# A nanobody against a streptococcal sulfurtransferase

A loop glutamate stands out at this site on a rhodanese-related sulfurtransferase from Streptococcus, offering a negative charge beside a patch of nonpolar side chains. The binding verdicts below rest on computed structures, and nothing has been measured.

Target sequence: MSPITLTGWLLLVGIVGYYTWNYFSFRRMAKQVDNDTFKDLMRQGQLIDLREPAAYRNKHILGARNFPAQQFEAAIKGLRKDKPVLIYENMRPQYRVRAVRLLKKAGFEAVYVLKDGIDYWDGKVK

Starting nanobody: QVQLVESGGGSVQAGGSLRLSCAASGSISSIAGMGWYRQAPGKQRELVAAILSPRITLYADFVKGRFTISRDNAKNTVYLQMNSLKPEDTAVYYCKALSASSPDFSDVYAYWGQGTQVTVSS

Folding the sequences together gives this model.
Amino acid sequence: MSPITLTGWLLLVGIVGYYTWNYFSFRRMAKQVDNDTFKDLMRQGQLIDLREPAAYRNKHILGARNFPAQQFEAAIKGLRKDKPVLIYENMRPQYRVRAVRLLKKAGFEAVYVLKDGIDYWDGKVK
Amino acid sequence: QVQLVESGGGSVQAGGSLRLSCAASGSISSIAGMGWYRQAPGKQRELVAAILSPRITLYADFVKGRFTISRDNAKNTVYLQMNSLKPEDTAVYYCKALSASSPDFSDVYAYWGQGTQVTVSS
Repeated sequence: MSPITLTGWLLLVGIVGYYTWNYFSFRRMAKQVDNDTFKDLMRQGQLIDLREPAAYRNKHILGARNFPAQQFEAAIKGLRKDKPVLIYENMRPQYRVRAVRLLKKAGFEAVYVLKDGIDYWDGKVK
Repeated sequence: QVQLVESGGGSVQAGGSLRLSCAASGSISSIAGMGWYRQAPGKQRELVAAILSPRITLYADFVKGRFTISRDNAKNTVYLQMNSLKPEDTAVYYCKALSASSPDFSDVYAYWGQGTQVTVSS
């Protein structure tokens, strides 16, 4: 096996290992909860809609503030760290991974994600 | 798998105090948060208090400083100290734990205790 082939194999293993570790690291950080738990926590917490502004204006969970992806890092500076942060989007993941990482990096200890998104939300909407 | 056992319920006169305990057993290392709920006859179950992290506790608005939630990590036990009890506090009180099904997964499941009756007479 040539030195170039061995080096390429080691780099590939390292890259795969890095992304695998990051994937499972995120899964441990993000607490995905059902509708009932989310309803209970959001009454005492900070409810955030991650979707684009047009989707938010069309329909959102009652009491939610819209922190779309491009403004998210700046917008979270206005959140309290002594209260839980409750985030949601559509059922298919788009922004939740980055949002959770940014919140954890900023020092938020209690971050919860609505498991099935607004698609299966059974509470009040506006 | 997490098992929760409540204790400390009973009957008390208005203005009195009770201390509820909830002991957790089983896969206790996976418990992320614990709290207390109550359900009065004809009403929906409602959050009373929760500990989500060492720095984050939540209380329902109706508590108004009368109840205090605390956790003894060595015993994996959560307490609810209820002072200045009112007849409106009469309910079955349930312990709830949020726990991951596995250390490798982000999904968090709710586990419930059997409930303990609290009765406050005027």

Numbering runs sequentially along each chain, with no antibody scheme. Substitutions are always in the binder, and each variant is compared with the parent sequence, the best design so far.

## CDR2 and CDR3 at the target surface

Binder R55 forms a salt bridge with that glutamate, target E109, and binder L98 rests on target T37. Could you tell me whether R55Y with L98Q improves predicted affinity?

No, predicted affinity drops sharply. The variant cannot be placed reliably on the target, so its contacts offer no explanation.

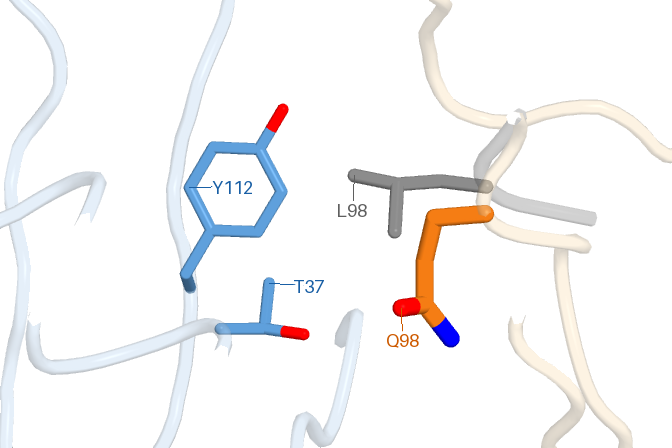
L98Q laid onto the parent pose near target T37 and Y112, with the old side chain gray, the new one orange and target residues blue. Here and below, any dashes link polar atoms that lie close in one sampled model; the description keeps to bonds found in a majority of the models.

Binder R55 pairs with target E109, while binder S106 hydrogen-bonds to the backbone of target R27, A30 and Q32, and binder D107 engages target Q32 and K115. Is R55Y with S106T and D107S expected to be affinity-enhancing, affinity-reducing or affinity-neutral?

Affinity-reducing, by prediction. Y55 still meets target E109 and T106 meets target R27, but the salt bridges at 55 and 107 and the hydrogen bonds at 106 disappear. These losses probably outweigh a new backbone bond from binder Y59 to target Q44.

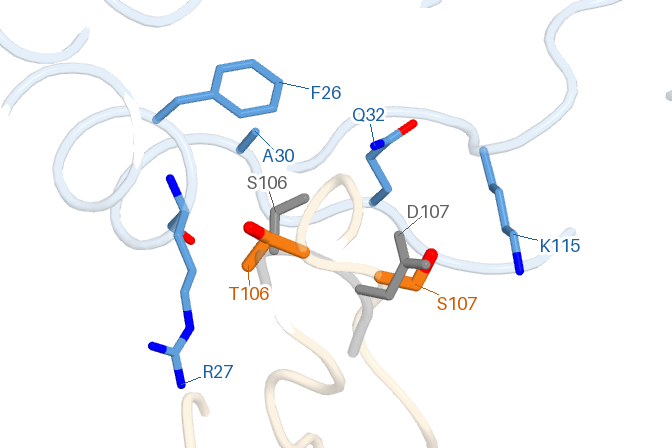
S106T and D107S beside target R27, A30, Q32 and K115.

Binder L52 nestles among target L41, P84 and Y112, binder F105 leans on target R27, and binder Y109 grazes target K115. What verdict describes the modelled binding consequence of L52N, F105L and Y109F?

Decline, and a large one. No dependable pose emerges. A polar asparagine in a nonpolar patch is a plausible cause, though it is not tested alone.

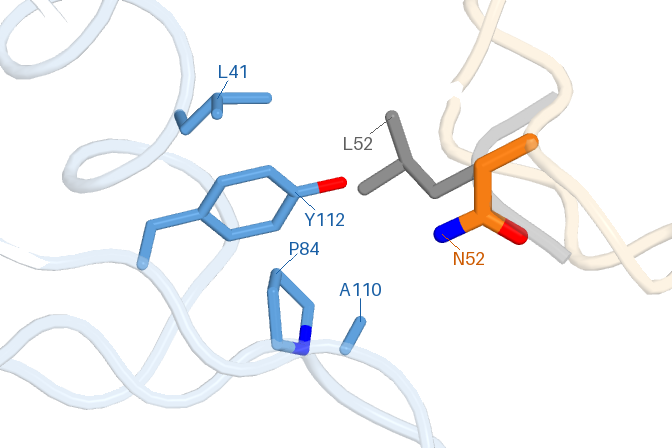
L52N laid onto the parent pose beside target L41, P84, A110 and Y112.

Binder G33, in CDR1, has no lasting target contact, and binder S53 hydrogen-bonds to target E109. Does G33A with S53T improve computed affinity?

Yes, computed affinity improves, and both enter the parent sequence. T53 keeps the hydrogen bond and also reaches target A110, while A33 brushes target Y112. Target Q32 trades its bond with binder D107 for one with the binder's F105 backbone. Either added methyl group may improve the fit.

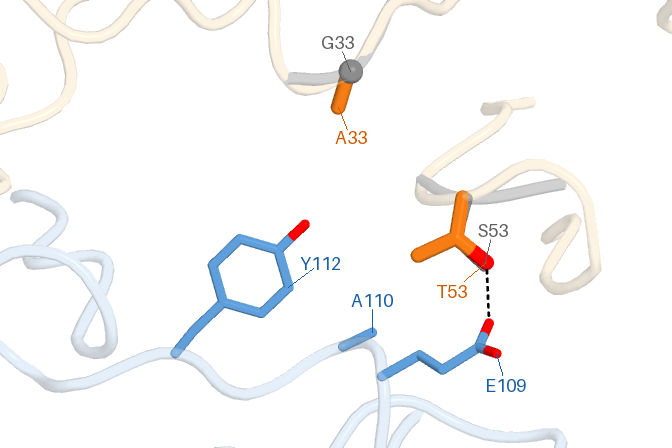
S53T and G33A with target E109, A110 and Y112.

## The CDR3 loop

Binder F105 now bonds to target Q32 through its backbone. How would you categorise F105L: enhancing, reducing or neutral for predicted affinity?

Neutral in the prediction, so the parent sequence stays. L105 only skims target R28, suggesting that the aromatic ring is dispensable here.

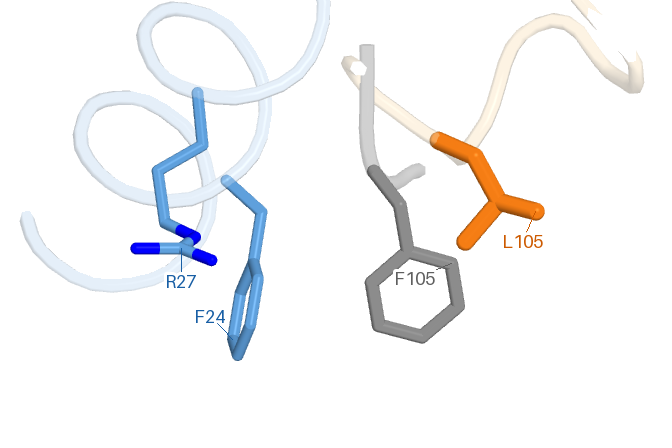
F105L near target F24 and R27.

Binder L98 sits against target T37, binder P103 grazes target F24 and R28, and binder S106 pairs backbone to backbone with target Q32. What is the expected binding consequence of L98Q, P103Q and S106Q?

Decline. The modelled pose shifts: Q98 hydrogen-bonds to target T37, Q103 meets target R27, and the Q106 backbone bonds to target K115. Losing the pairing with target Q32 may cost more than these contacts return.

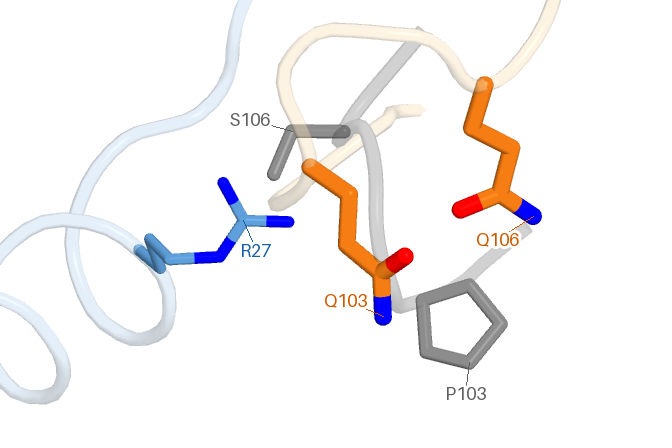
S106Q and P103Q near target R27, with the parent binder laid onto the new pose.

Binder A33 brushes target Y112, binder S106 pairs with target Q32, and binder D107 forms a salt bridge with target K115. Would you expect A33V, S106P and D107M to improve affinity?

No, predicted affinity drops. V33 remains marginal and P106 preserves the backbone bond. M107 touches target K115 but cannot complement its charge, a possible reason for the drop, although binder I56 and F105 also lose contacts.

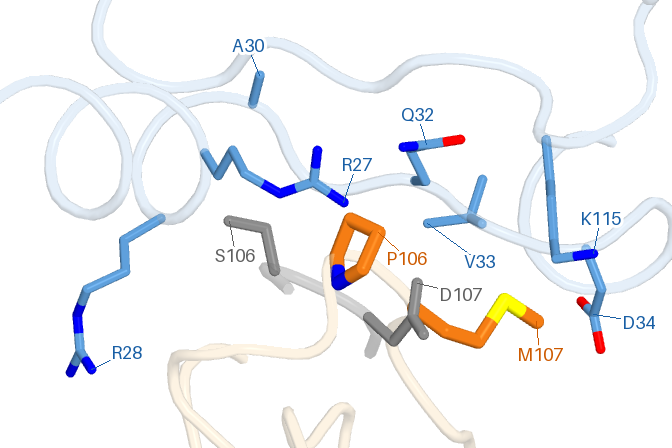
S106P and D107M among target R27, A30, Q32 and K115.

## CDR2 and the neighbouring loops

Binder L58 lies against target Q44 and P84. Is L58I predicted to enhance affinity, reduce it or leave it unchanged?

It is predicted to enhance affinity, and I58 joins the parent sequence. Its partners stay the same, while binder F105 gains contact with target F26 and A30 and binder V108 leaves target V33. Isoleucine branches closer to the backbone, which may suit this surface better.

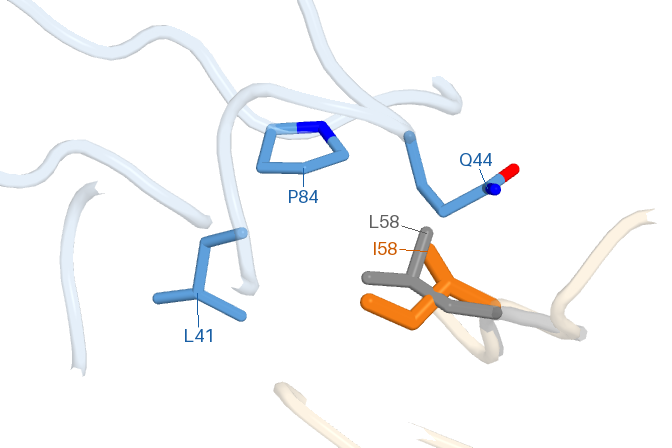
L58I against target L41, Q44 and P84.

Binder Y59 has only glancing contact with target Q44. What, is the computed binding consequence of Y59K?

None to speak of, and Y59 stays. K59 is equally peripheral, which probably explains the tolerance, despite some rearranged contacts at binder L52 and F105.

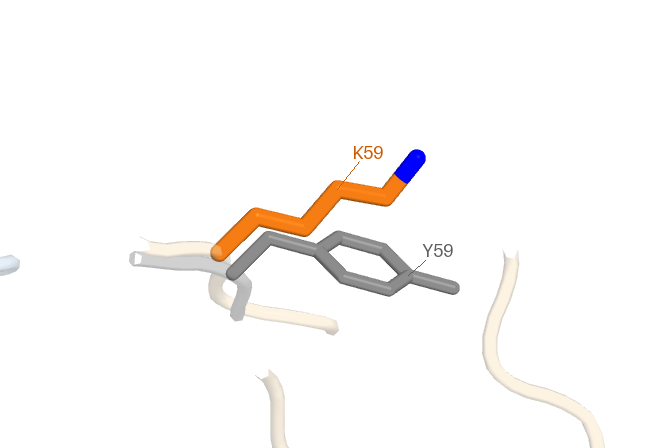
Y59K, with no target residue close enough to draw.

Binder I56 contacts target D82 and A110, and binder F105 rests on target F26, A30 and V97. Can you say whether I56D with F105Y improves modelled affinity?

No, modelled affinity falls steeply, leaving no trustworthy pose. Aspartate could be repelled by target D82, or the tyrosine hydroxyl could sit poorly among nonpolar neighbours. This variant cannot separate the two.

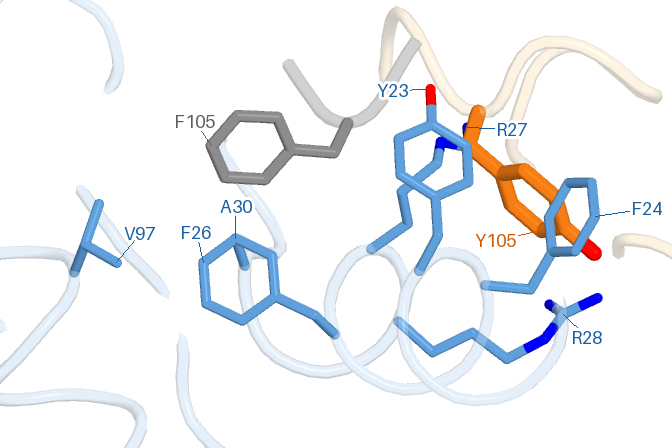
F105Y laid onto the parent pose near target F26, A30 and V97.

Binder S29 and I31 make no persistent target contact, while binder I58 meets target Q44 and P84. Which prediction fits S29F, I31L and I58L: affinity-enhancing, affinity-reducing or affinity-neutral?

The prediction is affinity-reducing. F29 and L31 stay unengaged, and L58 keeps the same partners. Polar contacts appear elsewhere, but binder L52 and F105 lose packing. This fits the earlier preference for isoleucine, though the CDR1 substitutions may contribute.

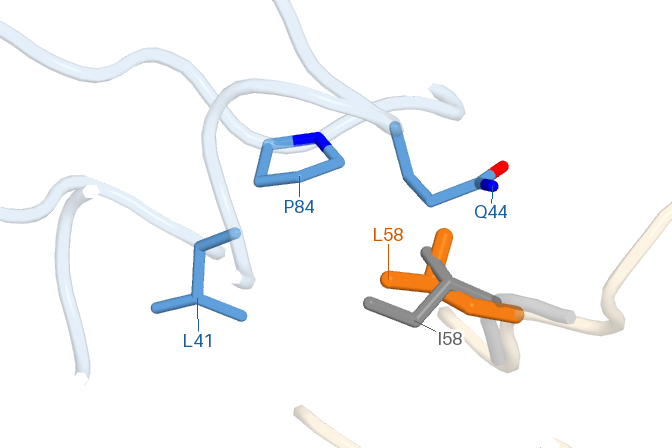
I58L beside target L41, Q44 and P84.

Binder M34 lacks a steady target partner, binder R55 pairs with target E109, and binder S102 skims target R27. Which word sums up the predicted binding consequence of M34I, R55D and S102D?

Decline. The modelled pose moves, and neither I34 nor D102 engages the target. D55 puts a negative charge near target E109, which loses its hydrogen bond to binder T53. Repulsion seems likely, and the missing salt bridge is shared with both R55Y variants.

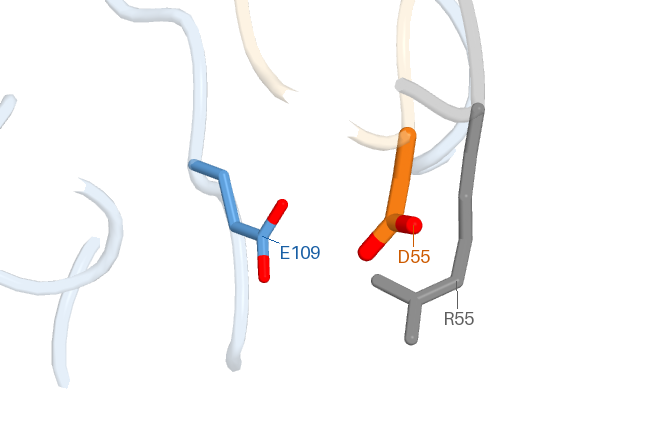
R55D next to target E109.

## CDR1 and the tip of CDR3

Binder A32 touches target K31, binder T57 has no regular target contact, and the binder's P103 backbone bonds to target Y23 and R27. Do A32V, T57S and P103Y improve predicted affinity?

Yes, predicted affinity improves, and all three enter the parent sequence. V32 still meets target K31, while S57 and Y103 hold no steady contact. Binder D104 gains a salt bridge to target R27 and binder S106 settles against target R27 and A30, as binder I56 and F105 lose packing. The larger valine or a resettled CDR3 could be responsible.

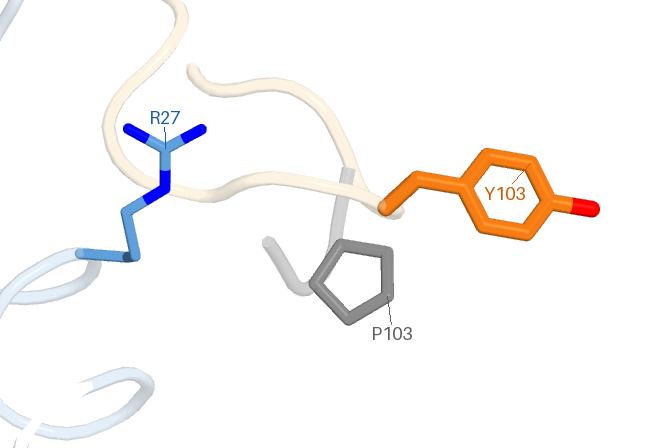
P103Y near target R27.

Binder V32 rests on target K31, while binder S57 and S99 have no stable target partners. How would you classify V32A, S57T and S99A for computed affinity: enhancing, reducing or neutral?

Reducing, as computed. A32 still touches target K31, and T57 and A99 remain unengaged, so the contacts do not explain the loss.

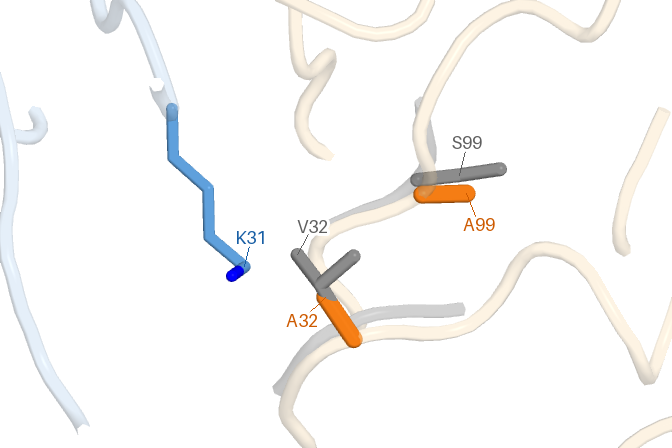
V32A and S99A with target K31.

Binder S30 makes no lasting contact, binder D104 forms a salt bridge with target R27, and binder A110 grazes target T37. What is the modelled binding consequence of S30N, D104F and A110S?

None of note, so the parent sequence stands. N30 stays unengaged, F104 lies against target F24, S110 hydrogen-bonds to target T37, and binder D107 bonds to target Q32. These gains may offset the lost salt bridge.

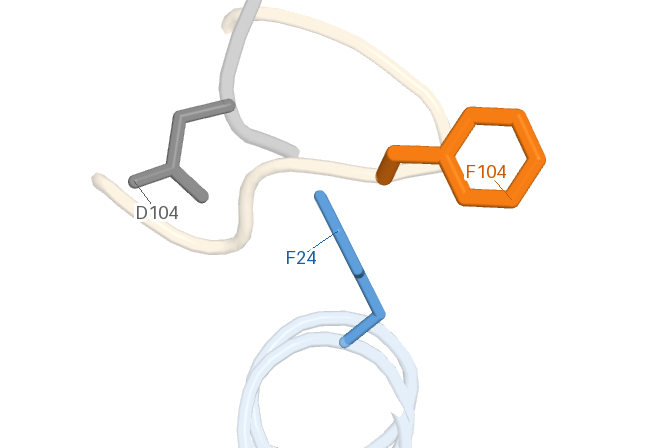
D104F near target F24, with the parent binder laid onto the new pose.

## The whole interface

The best design carries A32V, G33A, S53T, T57S, L58I and P103Y. It is predicted to bind far better than the starting nanobody, with a confidently modelled interface.

Final sequence: QVQLVESGGGSVQAGGSLRLSCAASGSISSIVAMGWYRQAPGKQRELVAAILTPRISIYADFVKGRFTISRDNAKNTVYLQMNSLKPEDTAVYYCKALSASSYDFSDVYAYWGQGTQVTVSS

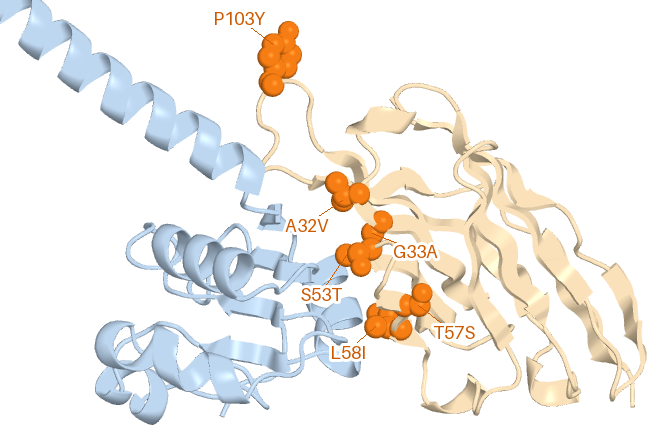
The final complex, with the target pale blue, the binder pale orange and side chains that differ from the start as orange spheres.

In the binder's CDR2, the predictions favor nonpolar side chains at 52, 56 and 58, covering the region around target L41, P84 and A110. Isoleucine at 58 is the only gain traced to a single substitution. The favored designs meet target E109 with a hydroxyl at binder position 53 and a positive charge at 55.

In CDR3, the predictions favor serine at 106, which joins V108 in backbone pairing with target Q32, and aspartate at 107 opposite target K115. Binder V32 covers target K31, binder Y37 bonds to target D40, and binder K96 and L98 hold target T37, although Y37, K96 and V108 are never varied. Binder positions 59, 104 and 105 tolerate some change.

On the evidence of combined substitutions, the predictions argue against polar replacements for binder L52 or L98, acidic side chains facing target D82 or E109, and giving up the charges of binder R55 and D107.